Biochemist: The target is a ketopantoate reductase C-terminal domain-containing protein from Pseudomonas.

Target sequence: MTQDIAGSQRHPPSNFAKTPIDEMGLPPHLLNELQVQLDKIHTDATHEMLVHDLIYAKGLLRGLEVGKVLPTSQCLNLLELIENAYVNRDAQLRHGTV

Starting minibinder: SSEEELEELLEELMREFRKVIREAIEEEAPDMPEEEKENILNKRAKETEKYFKIKLSQMEDPSEEAKEEIREEFKGMVPASLFIVKILVQN

Folding the sequences together gives this model.
Amino acid sequence: MTQDIAGSQRHPPSNFAKTPIDEMGLPPHLLNELQVQLDKIHTDATHEMLVHDLIYAKGLLRGLEVGKVLPTSQCLNLLELIENAYVNRDAQLRHGTV
Amino acid sequence: SSEEELEELLEELMREFRKVIREAIEEEAPDMPEEEKENILNKRAKETEKYFKIKLSQMEDPSEEAKEEIREEFKGMVPASLFIVKILVQN
């Protein structure tokens, strides 16, 4: 019986770590910029603002990836964080809209 | 035509990109030889232009809203590009 089954038994498979953004070892100026973008997404008051802020943040991540500032694995983790923040805020706006 | 409008948008974005990046190179490395500054600028500009050319080529008759989304994505790429320049000139 394989002794490392616990890691491979997860559903779905964990292909990337869910590391808190402040523990990813990002350069301080980049960490600050990304936290500002996440804060914007978490607090957007309208869907239109949320879509604009999502697109802006994706542009930032695309620029960092193209310029090879970060490893691909970190860019994927950051994209997931941005998209999760978007999904959560979008749900909040839909549930809070009268 | 829509192809002419997208070409004009690309030219507008690349003019702004080159302006901002040239200013950043001068700020970070004023004493760098001019040929080296131009090489950095041109390499960054070619990569950015290639990305947006591909993105724009996938659009059919874009609305003004779609063009605005492209402008917003471009705005997000600027801080990333400035950070890259800072790294490159510090080599």

Structural biologist: All structures and binding effects here are computed predictions, not experimental measurements.

Biochemist: The first mutant is M77F, in the binder's third helix, where methionine rests against target G59 and G63. What happens?

Structural biologist: It is a far better predicted binder and becomes the best design so far. F77 keeps those contacts and reaches target R62 and V66, although binder G76 loses a backbone hydrogen bond to target L60. Glycines leave a helix's backbone exposed, and a flat ring probably covers that shallow patch better than a flexible chain.

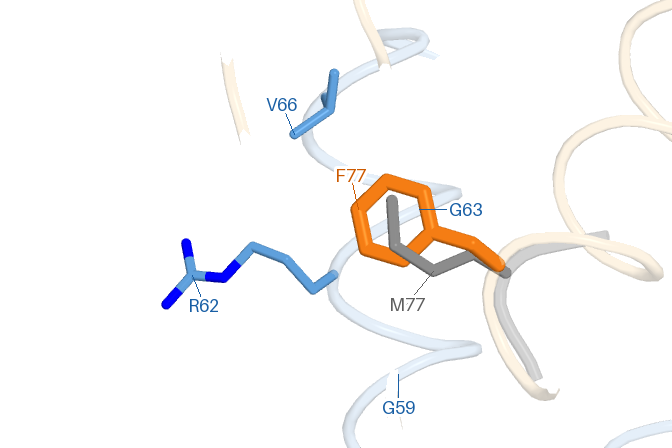
M77F beside target G59, R62, G63 and V66, with the old side chain gray, the new one orange and target residues blue. Throughout, dashed lines are the polar contacts of just the one model drawn; only those that persist from model to model count as bonds in the text.

Biochemist: With F77 in place, what about S81H? That serine, a turn further along, has no consistent contact with the target.

Structural biologist: The mutant comes out far behind in the prediction, so serine stays. Histidine only grazes target G63, which hardly explains the loss; its bulk may disturb the packing nearby.

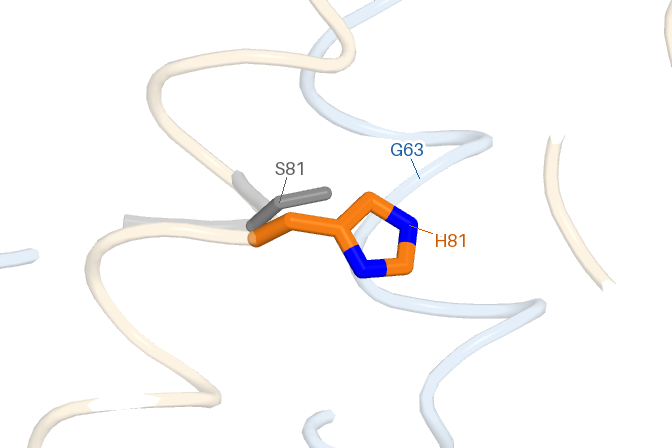
S81H near target G63.

Biochemist: Binder E73, also in the third helix, lightly brushes target I55, G59 and R62. How does E73F do?

Structural biologist: It scores about level with the best design so far and isn't kept. The ring lies against target K58, G59 and R62, but binder F77 loses its packing on G59, and binder P79 its packing on target L60. Gains and losses may cancel.

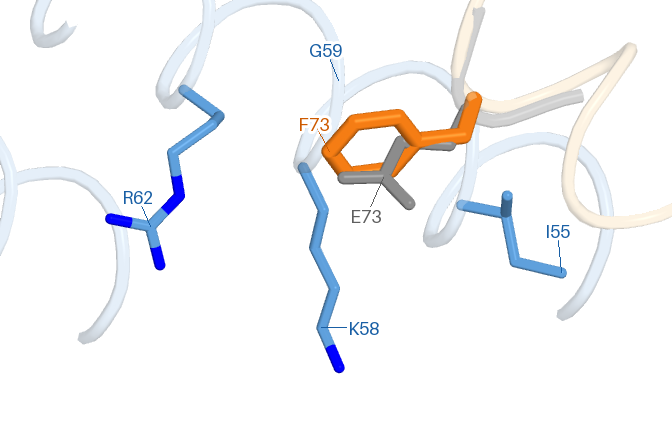
E73F with target I55, K58, G59 and R62.

Biochemist: In the binder's second helix, E47 skims target V66 and G67. What does E47Q do?

Structural biologist: Predicted binding is essentially unchanged, and glutamate stays. Glutamine skims the same residues plus target K68, while binder F83 loses contact with target L30. The negative charge seems unimportant at this edge.

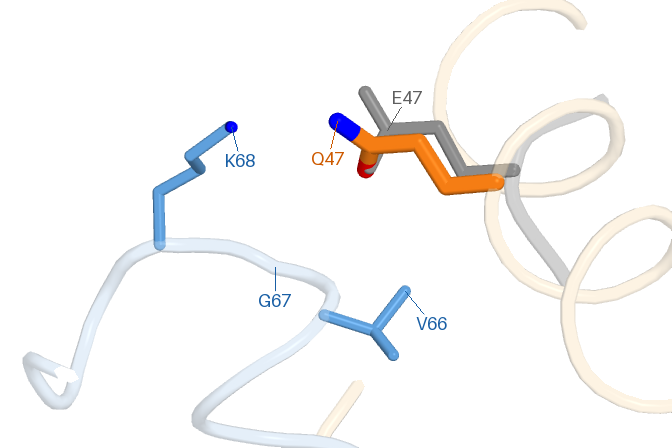
E47Q with target V66, G67 and K68.

Biochemist: Back in the third helix, K75 leans on target Y56. And K75Y?

Structural biologist: It is predicted to be tolerated, without a gain, so it isn't adopted. Tyrosine leans on Y56 too. Apparently a ring serves no better here than the hydrocarbon stretch of lysine.

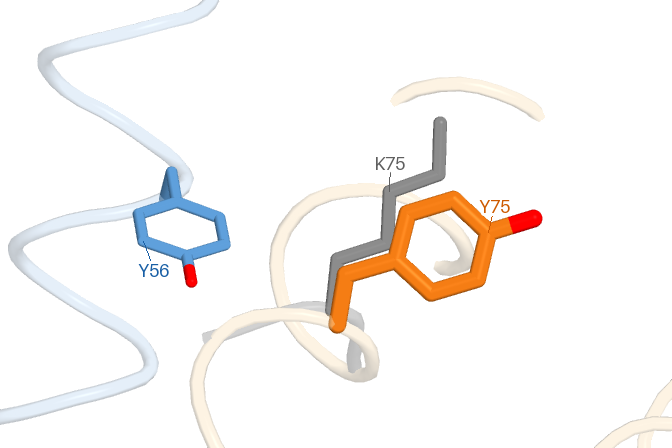
K75Y beside target Y56.

Biochemist: Binder A80 nestles among target L60, G63 and L64. What is the result of A80E?

Structural biologist: It is predicted to be severely damaging and is dropped. The binder has no reliable placement, so new contacts can't be read. Most likely a long, charged side chain cannot fit a nonpolar spot that suits a methyl group.

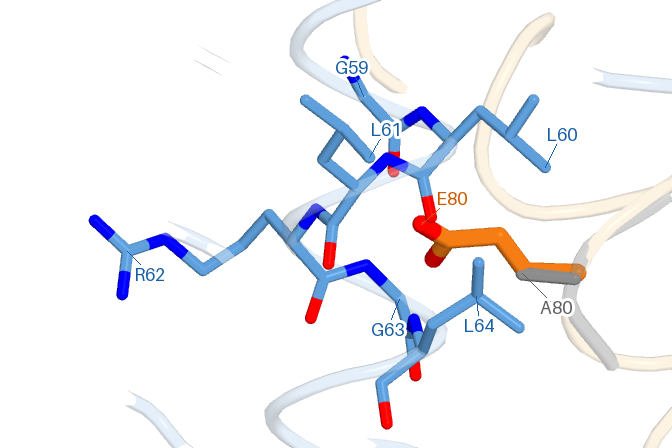
A80E laid onto the earlier design's pose, with target G59, L60, L61, R62, G63 and L64.

Biochemist: Near the end of the third helix, K86 just reaches target H29. How does K86M compare?

Structural biologist: The two come out about even in the prediction, and lysine remains. Methionine does settle against H29, but a contact at the rim may bury too little surface to matter.

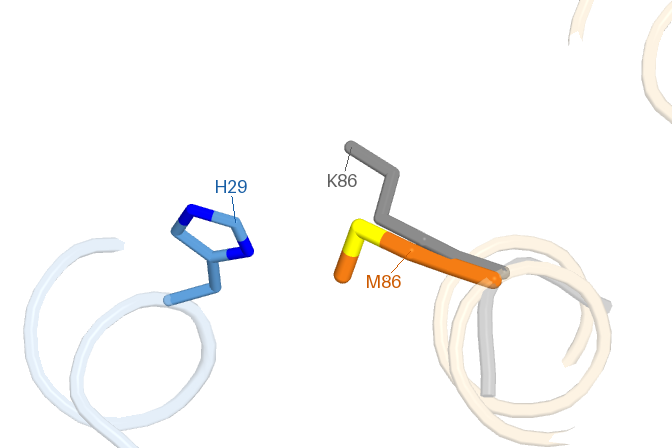
K86M beside target H29.

Biochemist: Binder G76 makes glancing contact with target Y56, G59 and L60. What about G76M?

Structural biologist: It scores far below the best design so far, so glycine stays. The prediction finds no dependable binding arrangement. The two helices probably pass so closely here that methionine would wedge them apart.

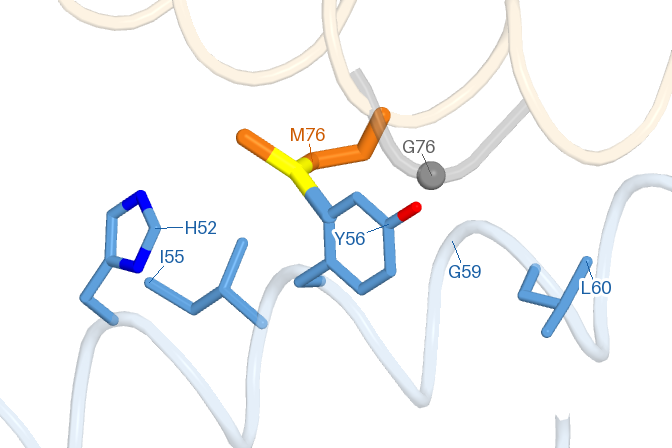
G76M with target H52, I55, Y56, G59 and L60.

Biochemist: A turn earlier, binder E72 lies against target H52, I55 and Y56. What follows from shortening it with E72D?

Structural biologist: Predicted binding hardly moves, and the mutation isn't carried forward. Aspartate hydrogen-bonds to H52 and still packs against H52 and I55, but no longer against Y56. The new bond may simply offset the lost packing.

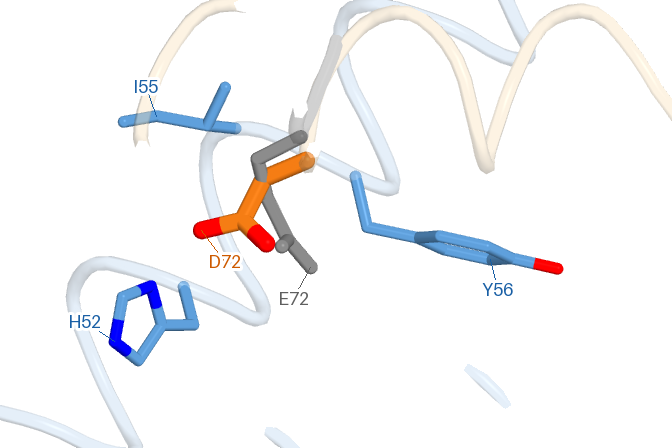
E72D with target H52, I55 and Y56.

Biochemist: Binder F77 covers target G59, R62, G63 and V66. How does F77L fare?

Structural biologist: It is a much poorer predicted binder, so phenylalanine is retained. The leucine mutant has no trustworthy docked position. Hydrophobicity alone seems insufficient: a shorter, branched side chain presumably cannot lie across the glycines as the ring does.

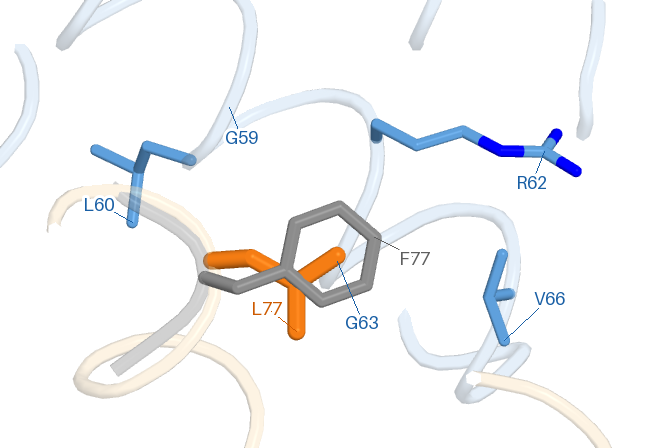
F77L with target G59, L60, R62, G63 and V66.

Biochemist: Binder P79, within the third helix, contacts target L60. What does P79K bring?

Structural biologist: It is predicted to strengthen binding, making M77F/P79K the best design so far. Lysine keeps the L60 contact and also packs against target E33, forming a salt bridge with it, though binder F77 loses its packing on target G59. The charge pair is a likely reason for the gain. Replacing proline, which lacks the backbone NH needed for helical hydrogen bonding, may also steady the helix.

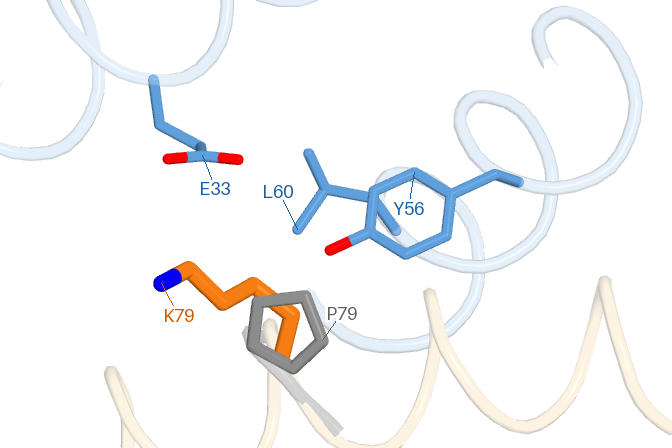
P79K with target E33, Y56 and L60.

Biochemist: On that background, binder G76 still sits lightly against target Y56, G59 and L60. What about G76E?

Structural biologist: The mutant is predicted to weaken binding sharply and is discarded. Again, no convincing complex emerges. Since nonpolar methionine and charged glutamate fare alike, lack of room is the simplest explanation.

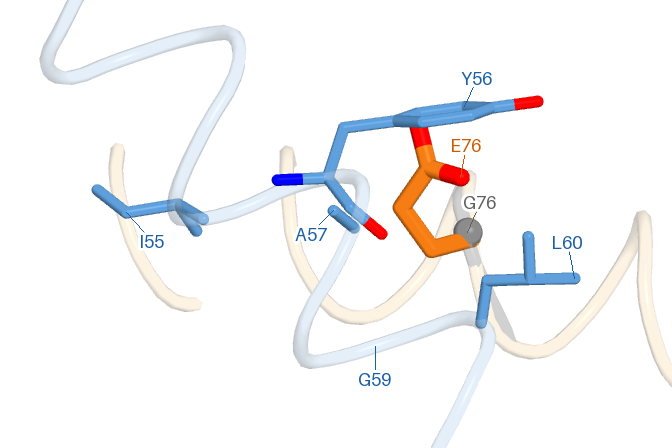
G76E laid onto the earlier design's pose, with target I55, Y56, A57, G59 and L60.

Biochemist: E73R reverses the charge of the binder glutamate that brushes target I55, G59 and R62. What is the outcome?

Structural biologist: It falls far behind in the prediction, and glutamate stays. The binder shifts on the target, and arginine finds no stable partner. Uncharged phenylalanine is tolerated here, so losing the acid is unlikely to be the whole cause. Repulsion from target K58 and R62 is more plausible.

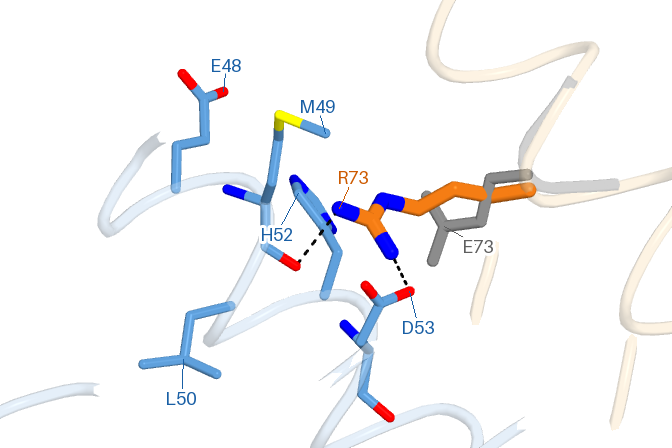
E73R with the old binder laid onto the new pose, showing target E48, M49, L50, H52 and D53.

Biochemist: E47G removes the second-helix side chain that skims target V66 and G67. How does that compare?

Structural biologist: It scores much the same as the best design so far and is left out. Glycine retains only a faint contact with V66. Together with the glutamine result, this suggests that the side chain contributes little.

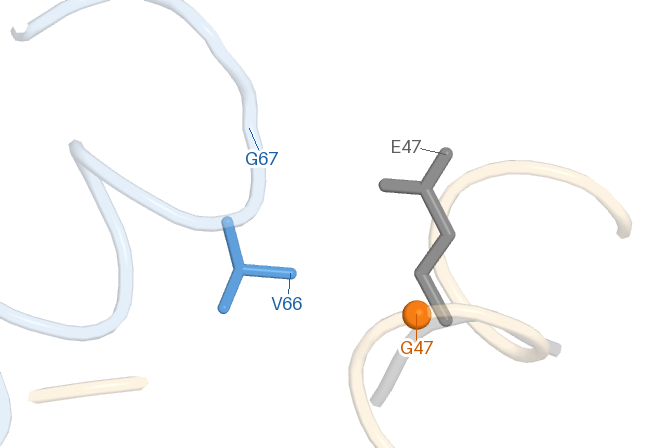
E47G with target V66 and G67.

Biochemist: In the best design so far, binder K86 has no persistent contact with the target. What does K86T do?

Structural biologist: It is neutral in the prediction, so lysine remains. Threonine makes no lasting contact either. With lysine, methionine and threonine all accepted, the position looks peripheral.

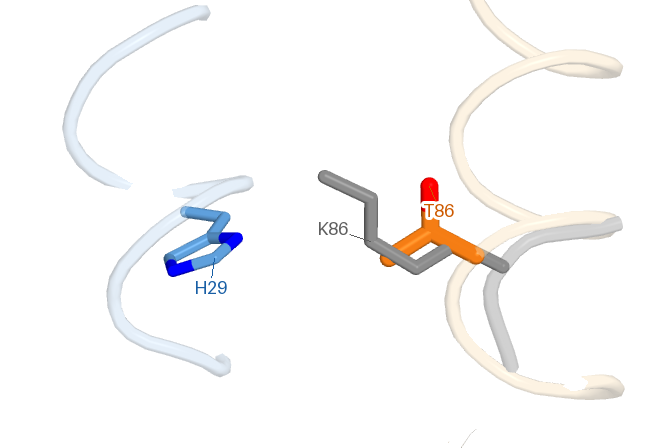
K86T near target H29.

Biochemist: Binder F83, in the third helix, spreads over target P27, H29, L30 and V69. And F83A?

Structural biologist: It is predicted to be tolerated, with no advantage, and isn't kept. Alanine only grazes H29 and L30, while binder K86 now packs against H29. That might compensate in part, or the ring may contribute less than its contacts suggest.

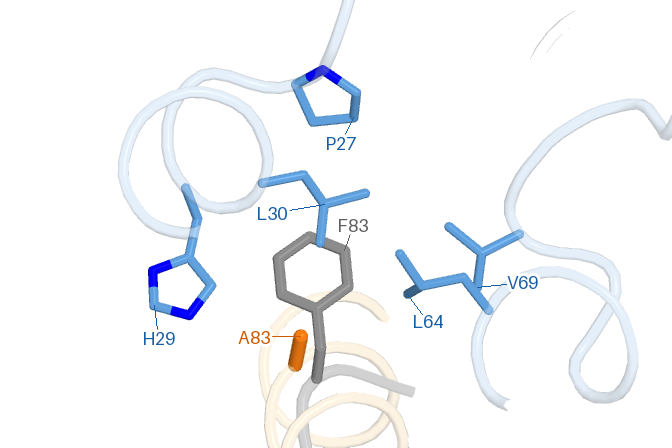
F83A with target P27, H29, L30, L64 and V69.

Biochemist: What if the same ring, over target P27, H29, L30 and V69, is replaced through F83I?

Structural biologist: The prediction again shows about a tie, and phenylalanine stays. Isoleucine packs against target E33 and L64 instead. Nonpolar side chains of quite different sizes seem able to occupy this position without any particular contact being essential.

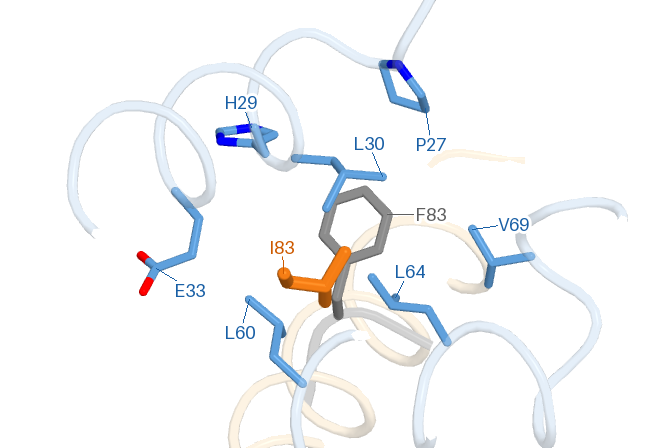
F83I with target P27, H29, L30, E33, L60, L64 and V69.

Biochemist: Binder F77 now makes a backbone hydrogen bond with target G59 and packs against R62, G63 and V66. What about F77H?

Structural biologist: It scores below the best design so far and isn't adopted. Histidine keeps the hydrogen bond and the G63 and V66 contacts, but loses R62. Its flat ring may explain why it suffers less than leucine, while being smaller and more polar than phenylalanine probably makes it a poorer cover for this patch.

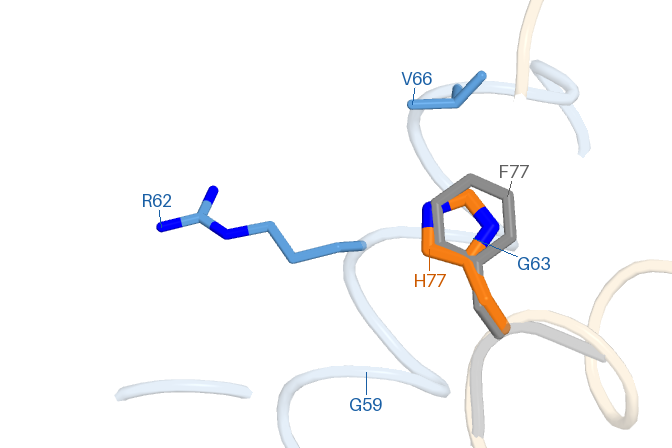
F77H with target G59, R62, G63 and V66.

Biochemist: Which design is best overall?

Structural biologist: M77F/P79K, which scores far above the starting design and has a confidently predicted interface.

Final sequence: SSEEELEELLEELMREFRKVIREAIEEEAPDMPEEEKENILNKRAKETEKYFKIKLSQMEDPSEEAKEEIREEFKGFVKASLFIVKILVQN

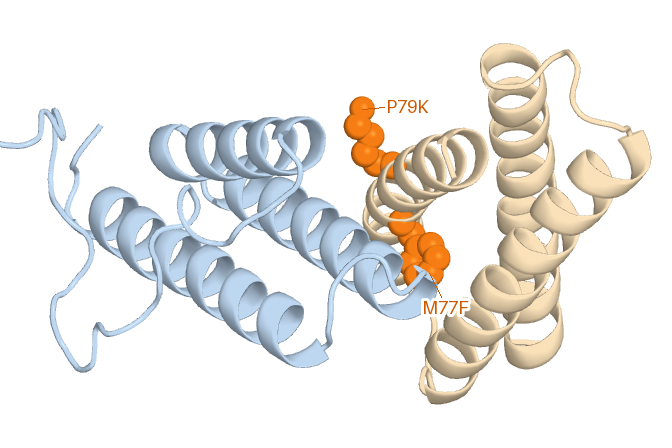
The whole final complex, with the target pale blue, the binder pale orange and the side chains that differ from the start as orange spheres.

Biochemist: So what does this target want from a binder?

Structural biologist: The predictions favor a helix lying closely against the target helix that carries G59 and G63. At binder position 77, they prefer a large, flat, nonpolar ring reaching target R62, G63 and V66, with phenylalanine ahead of methionine, leucine and histidine. On either side, they favor the tiny G76 and A80, which probably let the helices approach. Lysine at 79 adds packing on target L60 and a salt bridge to E33.

Around that core, binder Y51 contacts target R62, binder E69 contacts I55, and binder I84 and I87 reach V69, though their importance is untested. Binder positions 47, 72, 75, 83 and 86 accept the substitutions tried without predicted gain, so an added contact need not mean a better design. The predictions argue against long side chains at 76, glutamate at 80, histidine at 81, and arginine at 73, which faces the target's positively charged K58 and R62.